Substitutions in a minibinder against pyridoxine/pyridoxamine 5'-phosphate oxidase

The target is pyridoxine/pyridoxamine 5'-phosphate oxidase from Leptospira borgpetersenii serovar Hardjo-bovis.

Target sequence: MNSKISEIRKNYSLSSLDIGDIGDDPISFFQKWFEEAVLSEVLEVNAMTLATATKDGKPNARIVLLKEILEDSFVFYTNYESKKGRELEENPRACLVFFWSELERQVRIEGGVKKVSREESNVYFHSRPRGSQIGAVVSPQSYEIPNRKFLEERFEEFSKLYEGKEVDLPNHWGGYAVHPNRIEFWQGRSSRLHDRIVFEKDTDSSWKKFRVAP

Starting binder sequence: MKFSFFSREEAEKLFEKFFRKRFGREPSDEELSFFFEPFEKNGGKVSRSKLLLLIYNILVDLRRAIKR

All structures and effects on binding described here are computed predictions, with nothing measured.

1. The binder substitutions F18L/K50Y/L53F were disfavored by the calculation, leaving the starting sequence as the current lead. They shrank a hydrophobic side chain in helix 1 and put two aromatics into helix 3. Neither design docked convincingly, so contacts could not explain the difference.

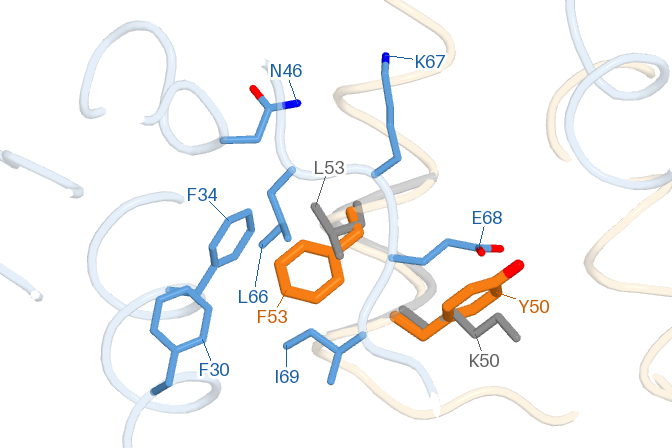
L53F and K50Y (old side chains gray, new ones orange) are shown with target residues in blue, including F34, K67 and E68. Dashes in these pictures mark polar contacts in a single prediction; some don't hold up in repeat predictions, and the text doesn't count them.

2. The calculation disfavored K50R/L53Y. In helix 3, this kept the positive charge at 50 and replaced leucine with a larger, partly polar ring. The binder's placement stayed uncertain, and both substitutions were dropped.

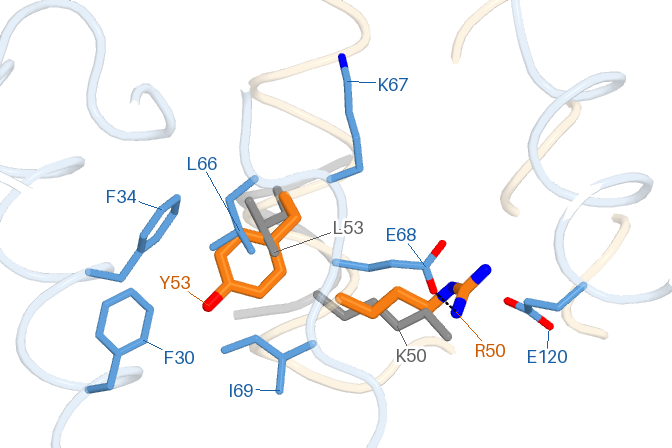
L53Y and K50R are shown with target F34, K67, E68 and I69.

3. F34Y/S49P made no appreciable difference and was not kept. A hydroxyl added in helix 2 and a proline in helix 3 left the binder without a reliable binding mode.

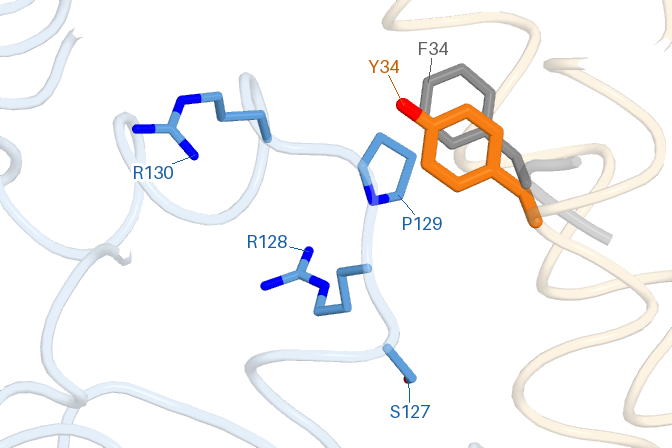
F34Y is shown with target S127, R128, P129 and R130.

4. F34V/N57I was disfavored relative to the current lead. Beta-branched hydrophobic residues replaced a ring in helix 2 and a hydrogen-bonding amide in helix 3, with no trustworthy interface to show why that hurt.

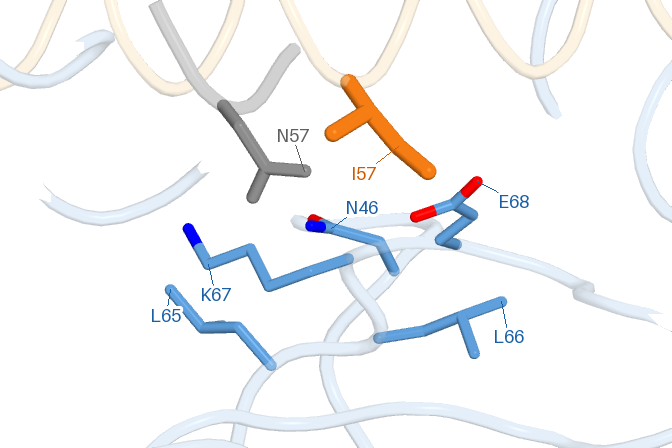
N57I is shown with target N46, L65, L66 and K67.

5. M1K/N57F was disfavored by the calculation. It added a charged side chain at the binder's N-terminus and again made position 57 nonpolar. Losing the amide may have mattered both times, but neither step isolated it or docked reliably.

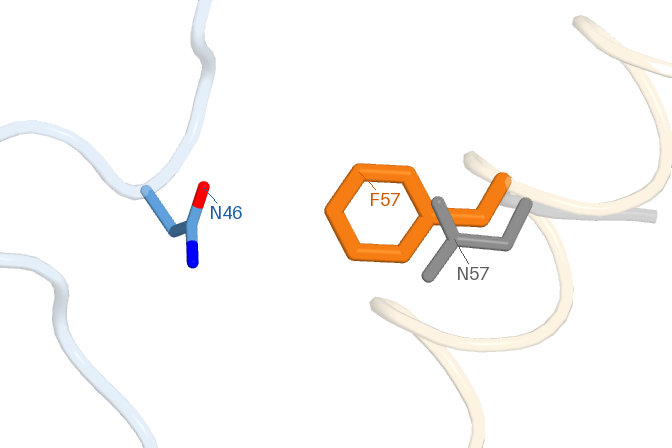
N57F is shown with target N46, the old binder superimposed on the new pose.

6. With F34L/R48A/V60L, the calculation favored the current lead over the variant. Helix 2 lost an aromatic ring, while helix 3 lost a positive charge and gained bulk at 60. The docking remained too uncertain to interpret.

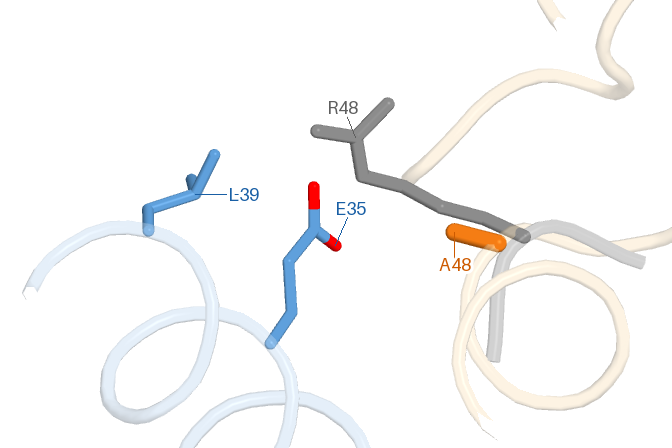
R48A is shown with target E35 and L39.

7. M1F/K21N/R48Q was disfavored. It put a ring at the N-terminus and exchanged positive residues in helices 1 and 3 for neutral amides, yielding no dependable contacts.

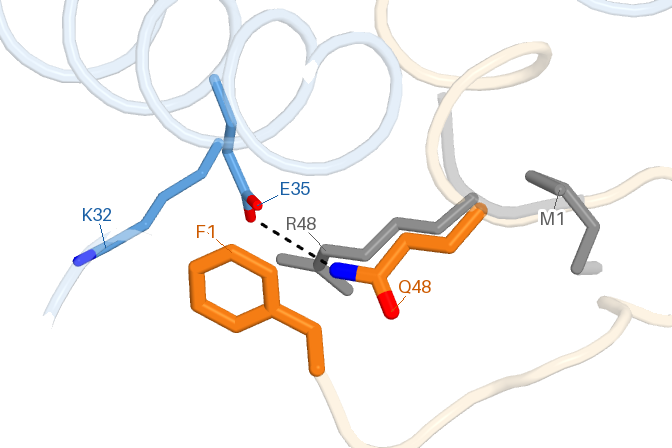
M1F and R48Q are shown with target K32 and E35, the old binder superimposed on the new pose.

8. The calculation disfavored F34L/L53Q, so the starting sequence remained the current lead. Both substitutions reduced the hydrophobic surface offered by helices 2 and 3, though the unresolved binding mode left the cause unclear.

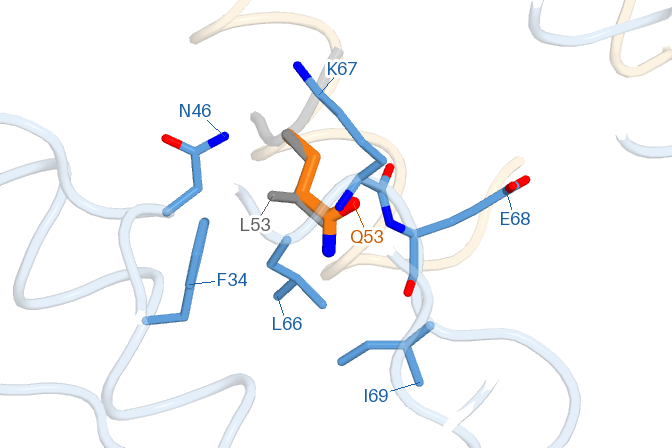
L53Q is shown with target F34, L66, K67 and I69.

9. N42K/S49F was strongly favored by the calculation and became the current lead. The binder now had a defined pose. Its F49, in helix 3, packed against target F30, Q31, F34 and I69 and made a backbone hydrogen bond to target E35, whereas its K42, in helix 2, only grazed target E68. The ring probably anchored the binder on a largely hydrophobic patch that serine was too small to cover, although the two substitutions were not tested separately.

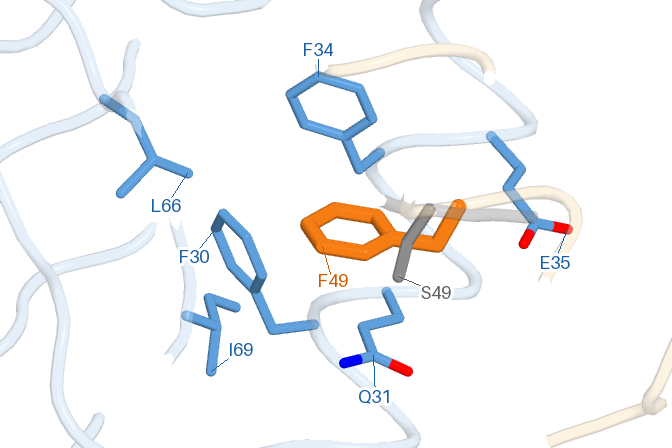
S49F is shown with target F30, Q31, F34, E35 and I69.

10. The calculation favored K13E/K17Y/R48L, and all three were carried forward. Neither helix 1 lysine had held a lasting contact. Now binder E13 packed against target K4 and hydrogen-bonded to its backbone, while binder Y17 rested on target I5 and hydrogen-bonded to R9 and E41. Binder L48 kept the arginine's packing against target E35 and added I8. Binder F6 and E10 also engaged K4, the latter through a salt bridge. Together, less positive charge and more hydrophobic surface plausibly suited the target's N-terminal helix, which mixes basic residues with isoleucines.

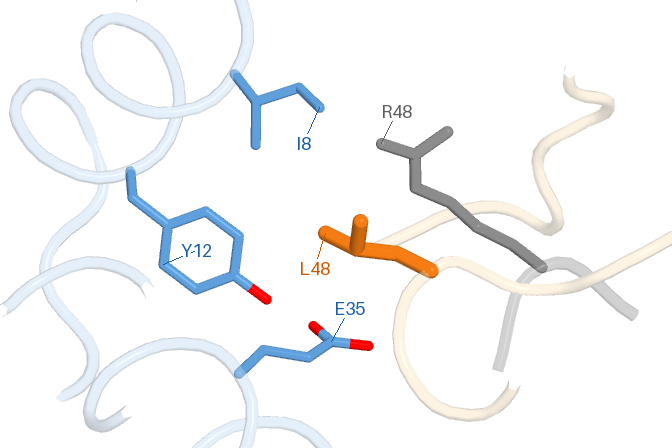
R48L is shown with target I8, Y12 and E35.

11. P38N/A65M was favored and became the current lead. Binder position 38, in helix 2, merely brushed target S127 before and after. In helix 3, M65 reached target P129, which alanine had not steadily touched, while binder D61 lost its salt bridge to target R128. The new nonpolar contact may have helped, but so might removing a proline from a helix.

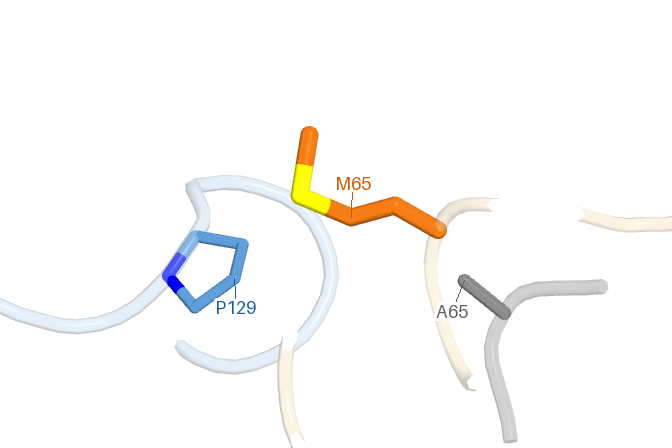
A65M is shown with target P129.

12. F6M/E10D/F49L was heavily disfavored by the calculation. Binder L49 retained target Q31 and F34 but lost F30, I69 and E35, including the backbone hydrogen bond, and binder L53 lost its packing on target K67. In the binder's N-terminal loop, M6 touched target K4 but no longer I8. D10 preserved the salt bridge to K4, so the two missing rings, especially at 49, were the likelier cause.

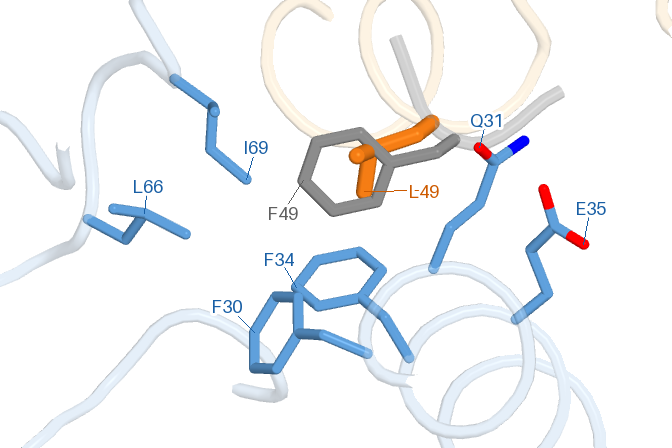
F49L is shown with target F30, Q31, F34, E35 and I69.

13. The calculation strongly disfavored L14F/L53Y. In the current lead, binder L14 packed against target I5 and I8, and binder L53 sat against target F34, L66, K67 and E68. With aromatics at both positions, no reliable pose remained. One or both sites may have been too tight for a ring.

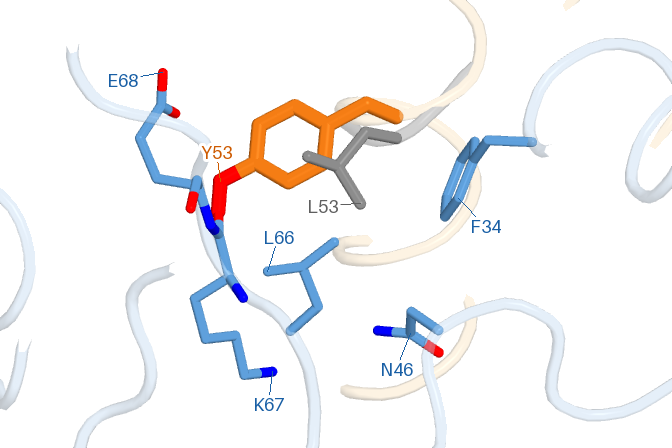
L53Y is shown with target F34, L66, K67 and E68.

14. E13Y/N38S/M65D was disfavored and discarded. Binder Y13 packed against target M1 and K4 but gave up glutamate's hydrogen bonds to the backbone of S3 and K4. Three other contacts went too: binder F6 with target K4, Y17 with R9, and F18 with I5. Binder S38 had no stable partner, D65 still touched target P129, and D61 regained its salt bridge to R128. A looser hold on the target's N-terminal helix may have outweighed that gain.

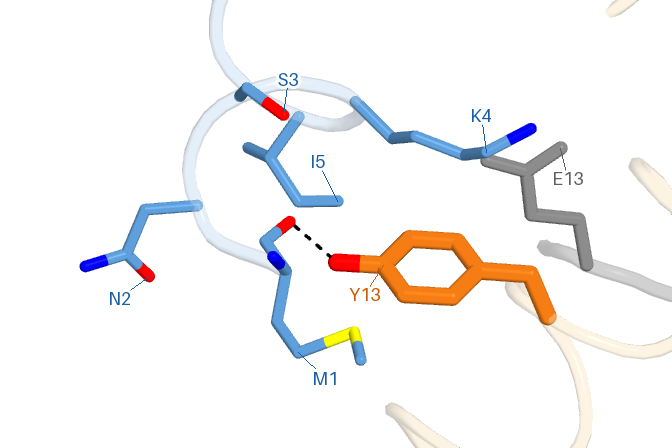
E13Y is shown with target M1, S3, K4 and I5.

15. For F49M/L53Y, the calculation favored the current lead by a wide margin. The defined pose disappeared, and with it the neighboring contacts of binder F49 and L53 around target F34. Flexible methionine may have been a poor stand-in for the flat ring. Tyrosine at 53 had also appeared in two earlier disfavored variants, though never alone.

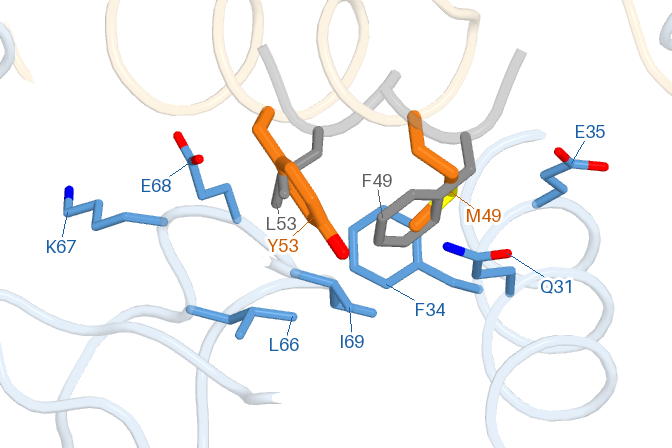
L53Y and F49M are shown with target F34, E35, K67 and I69.

16. M1Q/F3L/D61E left the calculation essentially unmoved, and the current lead stayed. The longer binder E61 kept its packing on target P129 and added packing and a salt bridge with R128, plus a hydrogen bond to S132. In the binder's N-terminal loop, L3 lost phenylalanine's contact with target I8, and Q1 went from no lasting contact to grazing Q31. Gains and losses may have canceled, or neither mattered much.

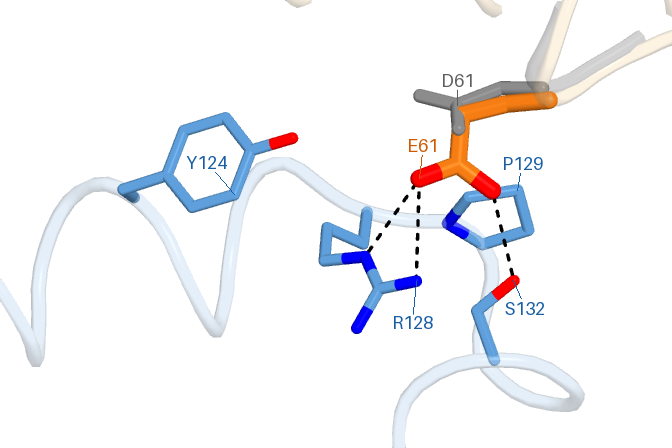
D61E is shown with target R128, P129 and S132.

17. E13L/K21Y was sharply disfavored by the calculation, and the binder adopted a different pose. Binder L13, whose side chain cannot hydrogen-bond, lost the contacts with target S3 and K4. Binder Y21 packed on target L39 in place of lysine's salt bridge to E41. These polar links probably helped position helix 1, though their separate roles were not resolved.

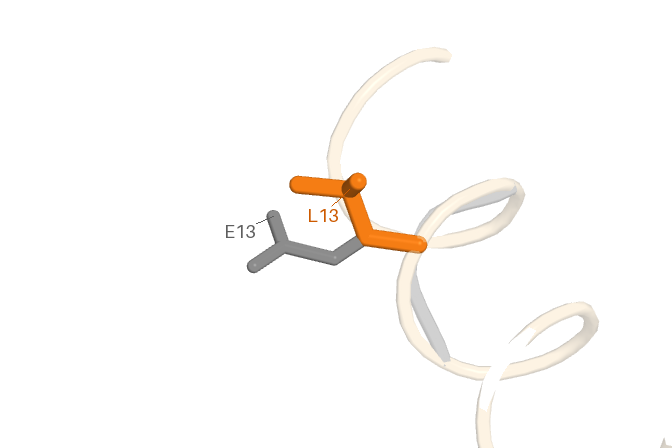
E13L is shown with the old binder superimposed on the new pose and no target residue near enough to draw.

The best design overall came from step 11 and carried K13E/K17Y/P38N/N42K/R48L/S49F/A65M. It was strongly favored over the start, with a confidently predicted interface.

Final binder sequence: MKFSFFSREEAEELFEYFFRKRFGREPSDEELSFFFENFEKKGGKVSLFKLLLLIYNILVDLRRMIKR

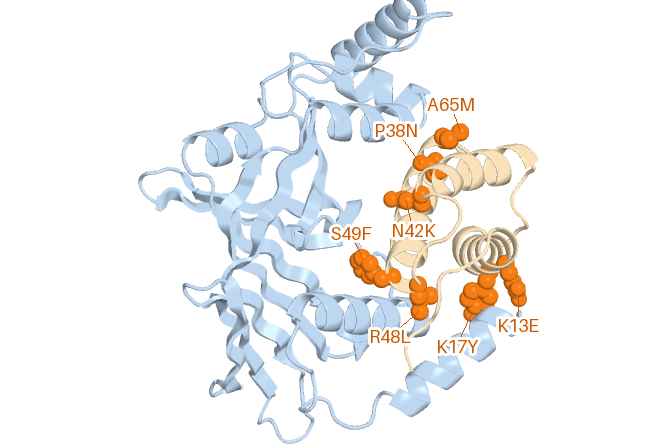
The final complex is shown with the target pale blue, the binder pale orange and the substituted side chains as orange spheres.

The predictions favor a hydrophobic center on binder helix 3: phenylalanine at 49 against target F30, F34 and I69, leucine at 53 against F34 and L66, and leucine at 48 against I8 and Y12. Binder L52, Y56 and V60 extend this surface over target V38, V45 and L65. Beside it, binder N57 hydrogen-bonds to target N46, K67 and the L66 backbone, and binder K42 and K50 form salt bridges with target E68.

Along the target's N-terminal helix, they favor nonpolar binder residues (F6, L14 and F18) over I5 and I8, acidic residues at 10 and 13 near K4, and tyrosine at 17 bridging R9 and E41. Lysine at 21 also pairs with target E41. Binder F34 and M65 cover target P129, while a salt bridge to neighboring R128 brought no evident net benefit.

The predictions argue against replacing the ring at 49, putting aromatics at 14 or 53, making 57 nonpolar, or removing the charges at 13 and 21. Every substitution came in combination with others, so these preferences for individual positions remain inferences.